Side-chain swaps in an antibody Fv against a bacterial toxin

The target is a bacterial toxin with this sequence: MKPINWNSDKNVALKIERGVSFEEVLVAISQGALLDVVIHPNEEKYQNQRIFIVRIRGYAYLVPFVETDGEIFLKTVIPSRNATKRYISKGKNNE

The starting Fv, with its heavy chain (HC) and light chain (LC) each numbered sequentially, is: VH: QVQLVQSGAEVKKPGASVKVSCKAFGYSFLYYIIHWVRQAPGQGLEWVGWILPRFGFTNYAQKFQGRVTMTRDTSISTAYMELSRLRSDDTAVYYCARRHQDGPGLAIWGQGTMVTVSS VL: DIQMTQSPSSVSASVGDRVTIACRASESVYSALNWYQQRPGKAPQLLIYAADDLESGVPSRFSGSGSGTDFTLTINSLQPEDFATYYCQQSLNYPFTFGGGTKLEIK

Every structure and binding outcome here is a computed prediction, and none has been measured.

LC L92, in CDR-L3, makes a hydrogen bond from its backbone to target R55. Does LC L92Y leave binding intact? No, it is predicted to impair binding, so the starting design remains the running best. The variant has no reliable bound structure, which leaves the cause open, though an aromatic ring may fit here less easily than leucine.

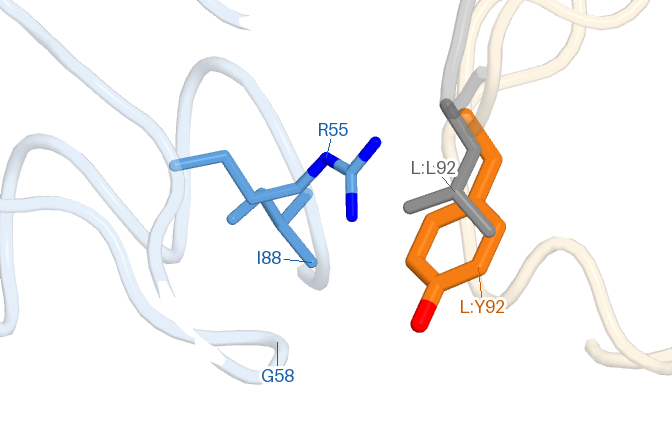
LC L92Y is shown with target R55, G58 and I88, the old side chain in gray, the new in orange and the target's residues in blue. Here and below, any dashes link polar atoms that lie close in one sampled model; the description keeps to bonds found in a majority of the models.

HC Y31, in CDR-H1, rests against target V37, R50 and F65 and hydrogen-bonds to E67, while HC R54, in CDR-H2, forms a salt bridge with target E67 near the like charge of K2. Does HC Y31R/R54K make a better or a worse binder? Neither: predicted binding stays comparable, and the swaps are not kept. HC R31 finds no lasting contact, and HC K54 lies against target I39. The Fv shifts, with HC F55 trading target F52 and I72 for R50 and the light chain gaining contacts at target I88 and G32, which may offset the losses.

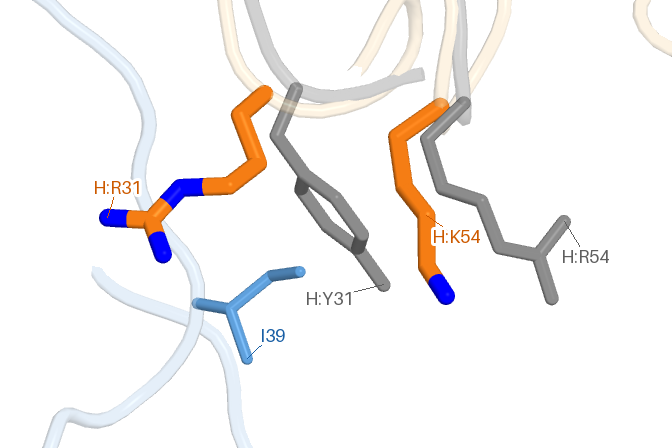
HC Y31R/R54K is shown with target I39, the old binder laid onto the new pose.

HC R99, in CDR-H3, meets a target strand, pressing against D36 in a salt bridge and hydrogen-bonding to the backbone of V37. Is the HC R99N variant a weaker or stronger partner for the target? Stronger, according to the prediction, and it becomes the running best. Asparagine replaces those contacts with a hydrogen bond to target D36. A compact polar side chain probably suits this spot better than a long charged one, even at the cost of a salt bridge.

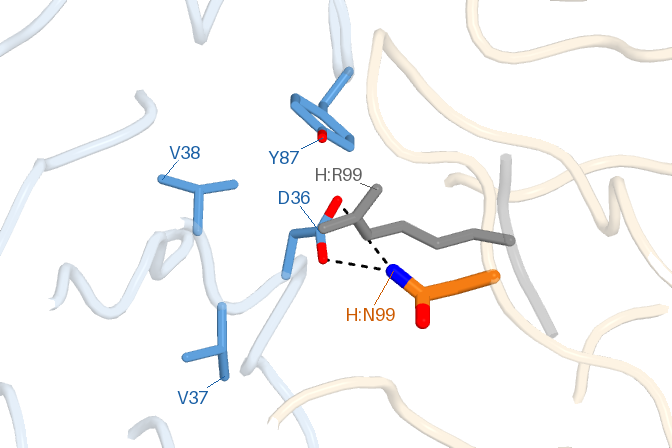
HC R99N is shown with target D36, V37, V38 and Y87.

LC S31, in CDR-L1, pairs backbone to backbone with target I88, sits against S89 and K90, and hydrogen-bonds to the K90 backbone. LC Y94, in CDR-L3, covers target G32. Is the Fv a worse binder after LC S31K/Y94D? Yes, it is predicted to bind far worse, and both swaps are dropped. No dependable pose emerges to explain why. Lysine may bring unwelcome bulk and positive charge near target K90, and aspartate may be costly to bury against G32, but the effects cannot be separated.

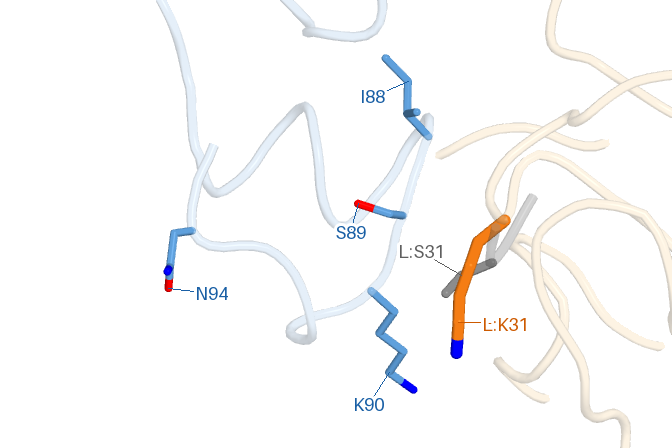
LC S31K is shown with target I88, S89, K90 and N94.

In CDR-H3, HC H100 only grazes target D36 and Y87, while HC P104 leans on Y87 in a target helix. Is the HC H100I/P104Y variant a poorer binder than the running best? Yes, a far poorer one in the prediction, and it is set aside. Its contacts are too uncertain to read. Losing proline's rigidity could unsettle the loop, although the histidine swap may matter as much.

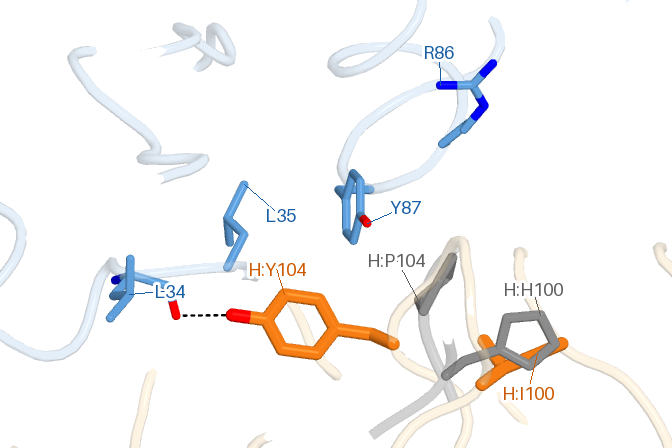
HC H100I/P104Y is shown with target L34, L35, R86 and Y87.

LC Y30 lies against target S89, next to the hydrogen bonds that LC S31 makes with target I88 and K90. Does LC Y30H/S31L preserve binding? No, predicted binding falls sharply, and the running best stands. The Fv cannot be placed on the target with confidence. Backbone pairing needs a close approach, which leucine might hinder, but the smaller, more polar ring at LC 30 could also contribute.

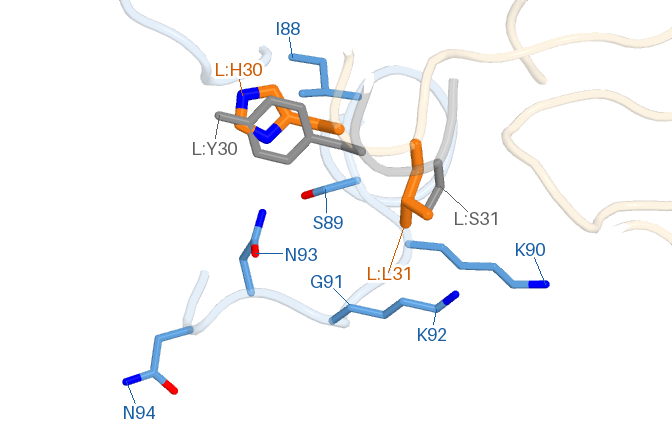
LC Y30H/S31L is shown with the target stretch from I88 to N94.

HC D102, in CDR-H3, makes only faint contact with target R86 and Y87, and LC S31 lies along target I88 to K90. Would you expect HC D102L with LC S31M to give a better or a worse binder? The computed answer is a much worse one, so neither swap stays. There is no trustworthy structure to inspect. A larger residue at LC 31 again accompanies a steep loss, which casts suspicion on it without clearing the leucine.

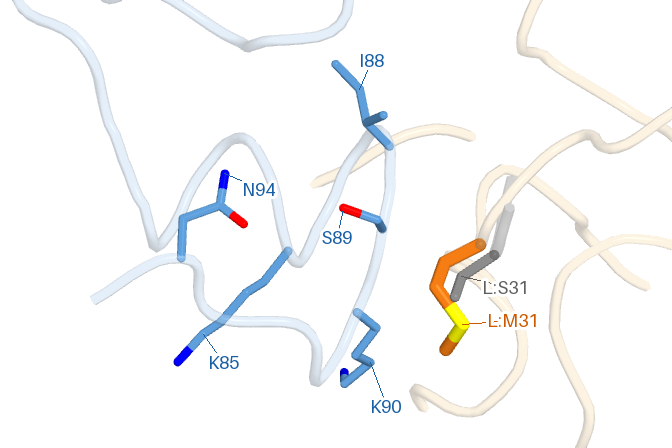
LC S31M is shown with target K85, I88, S89, K90 and N94.

HC N99 hydrogen-bonds to target D36. Is the HC N99I variant a weaker or stronger partner? Weaker, the prediction suggests, and asparagine is retained. The bound pose is uncertain, but isoleucine's side chain cannot donate a hydrogen bond to a carboxylate. Taken with the arginine result, this suggests that the position needs both modest size and polarity.

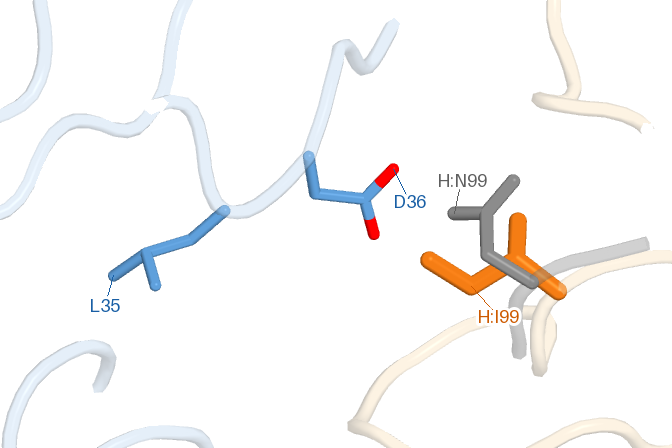
HC N99I is shown with target L35 and D36.

HC F57, in CDR-H2, touches I29 on a target helix. Is the Fv a worse binder after HC F57W? No, it is predicted to bind far better, and this variant becomes the running best. Tryptophan reaches target M1, I4, I29, L34, F52 and I72. Elsewhere HC F55 gains contact with target E67, and HC Y31 loses it with target F65. The larger indole ring probably fills a hydrophobic patch that phenylalanine covers only in part.

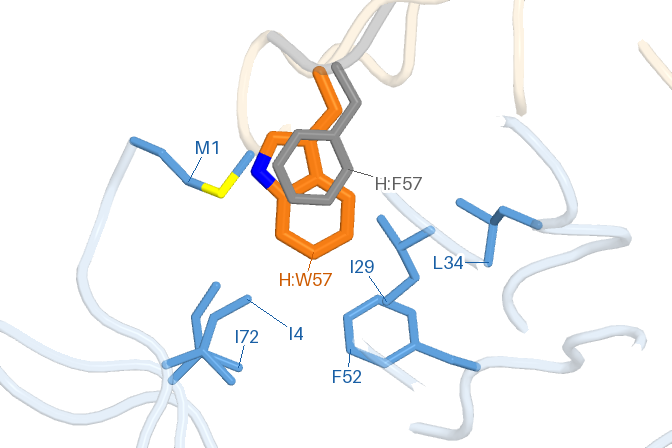
HC F57W is shown with target M1, I4, I29, L34, F52 and I72.

HC G103, in CDR-H3, just brushes target R86 and Y87. Is the HC G103F variant a poorer binder than the running best? Yes, it is modelled as far poorer, and glycine stays. With no credible pose, the contacts offer no explanation. In the loop as it stands, with aspartate at HC 102, a bulky ring or the loss of glycine's flexibility may be hard to accommodate.

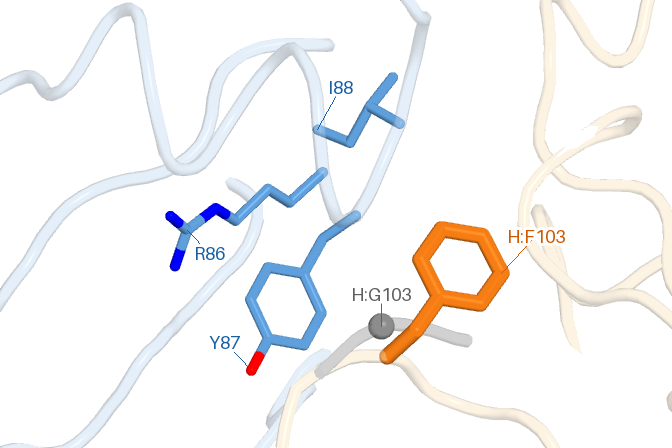
HC G103F is shown with target R86, Y87 and I88.

HC D102 still scarcely reaches target R86 and Y87, and LC Y94 rests on target G32. Does HC D102G with LC Y94V leave binding intact? Yes, and it is predicted to improve it, so both swaps join the running best. The backbone of HC G102 hydrogen-bonds to target D36 and R86, HC P104 gains contact with target R86, and LC V94 still covers target G32. Glycine may let the loop settle closer while removing a negative charge near target D36, though neither swap is tested alone.

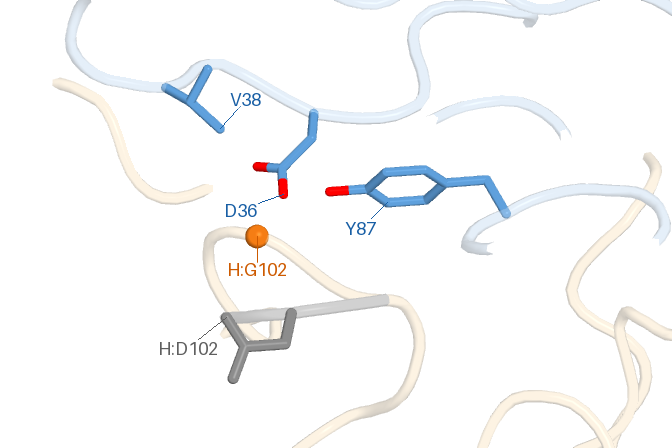
HC D102G is shown with target D36, V38 and Y87.

HC W57 now nestles among target I4, I29, L34, F52 and I72. Does HC W57G turn this Fv into a better or a worse binder? A far worse one, by prediction, so tryptophan is kept. Glycine manages only a glancing contact with target M1. Other contacts slip too: HC Y31 loses target V37 and E67, and HC R54 comes near the like charge of target R50. Together, glycine, phenylalanine and tryptophan suggest that broader coverage of this patch anchors the heavy chain better.

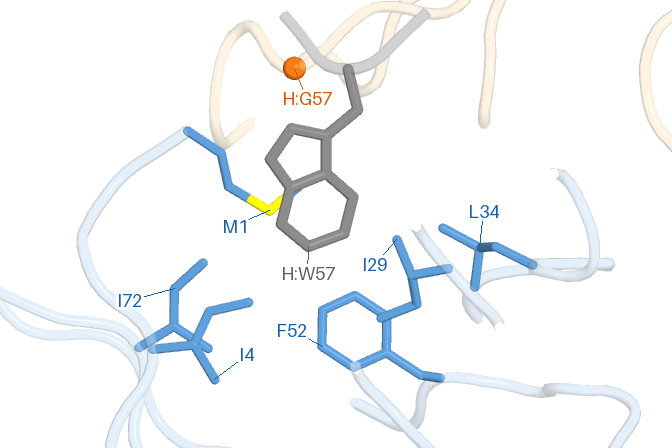
HC W57G is shown with target M1, I4, I29, L34, F52 and I72.

The backbone of HC G103 now hydrogen-bonds to target Y87, and LC D52, in CDR-L2, forms a salt bridge with target K90. Is the variant with HC G103F and LC D52E a weaker or stronger partner? Apparently neither, as predicted binding is about the same, and the running best is unchanged. HC F103 keeps the backbone bond and lies against target R86, while LC E52 touches target K90 without the salt bridge. The neighboring HC G102 may help the loop accept a ring that was costly earlier, although the light chain also differs between the two variants.

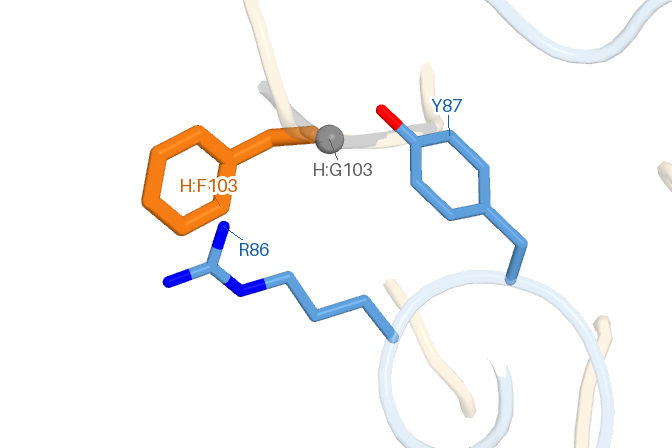
HC G103F is shown with target R86 and Y87.

HC Y31 contacts target V37 and R50 and hydrogen-bonds to E67, which is also the salt-bridge partner of HC R54. Is the Fv a worse binder after HC Y31D/R54Y? Yes, it is predicted to bind far worse, and the pair is discarded. HC D31 touches target I39 and forms a salt bridge with R50, and HC Y54 meets target R50 and hydrogen-bonds to E67. However, HC W57 loses target L34 and I72, and HC F55 loses target E67. The new polar contacts probably cannot repay the lost E67 salt bridge and the looser hydrophobic anchor.

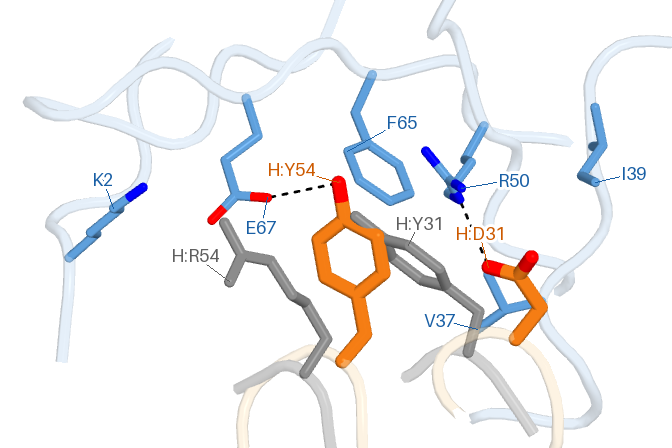
HC Y31D/R54Y is shown with target K2, V37, I39, R50, F65 and E67.

LC S31 hydrogen-bonds to the target backbone at I88 and K90, and the backbone of LC L92 bonds to target R55. Is the LC S31I/L92K variant a poorer binder than the running best? Yes, far poorer as computed, and it is not carried forward. LC I31 touches target Y87 through K90 and keeps the I88 pairing, but loses the hydrogen bond to K90. LC K92 retains its backbone bond, while heavy-chain contacts with target G32, L34 and R86 disappear. Bulk at LC 31 may nudge the Fv out of place, or lysine may sit poorly near the positive target R55.

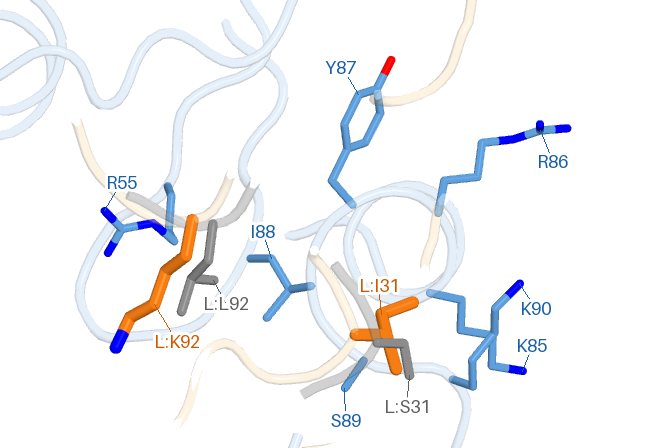
LC S31I/L92K is shown with target R55 and the stretch from K85 to K90.

The best design overall carries HC F57W/R99N/D102G and LC Y94V. It has a confidently modelled interface and is predicted to bind far better than the start.

Its sequence is: VH: QVQLVQSGAEVKKPGASVKVSCKAFGYSFLYYIIHWVRQAPGQGLEWVGWILPRFGWTNYAQKFQGRVTMTRDTSISTAYMELSRLRSDDTAVYYCARNHQGGPGLAIWGQGTMVTVSS VL: DIQMTQSPSSVSASVGDRVTIACRASESVYSALNWYQQRPGKAPQLLIYAADDLESGVPSRFSGSGSGTDFTLTINSLQPEDFATYYCQQSLNVPFTFGGGTKLEIK

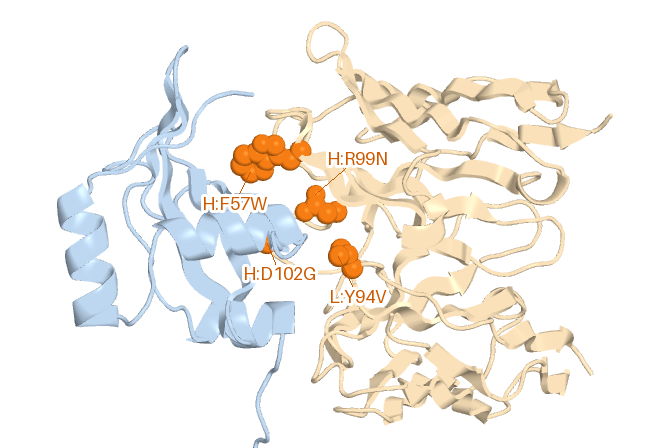
The whole final complex is shown with the target in pale blue, the binder in pale orange and the side chains that differ from the start as orange spheres.

Against this toxin, the predictions most clearly favor tryptophan at HC 57, spread over target I4, I29, L34, F52 and I72, with HC F55 covering the adjoining surface. They favor a short polar residue, asparagine, at HC 99 facing target D36, and glycine at HC 102 together with valine at LC 94, a combination in which the CDR-H3 backbone bonds to target D36, R86 and Y87. The favored design also keeps HC Y31 and R54 on target E67, HC P104 against target R86 and Y87, a small serine at LC 31 along target I88 to K90, and acidic LC D52 and D53 beside target K90.

The predictions disfavor stripping the side chain from HC 57, isoleucine at HC 99 and tyrosine at LC 92, while tolerance of bulk at HC 103 depends on the surrounding sequence. Every larger residue tried at LC 31 fares far worse, though always alongside another swap. An added salt bridge is no assurance of better predicted binding, especially when the hydrophobic anchor loosens with it.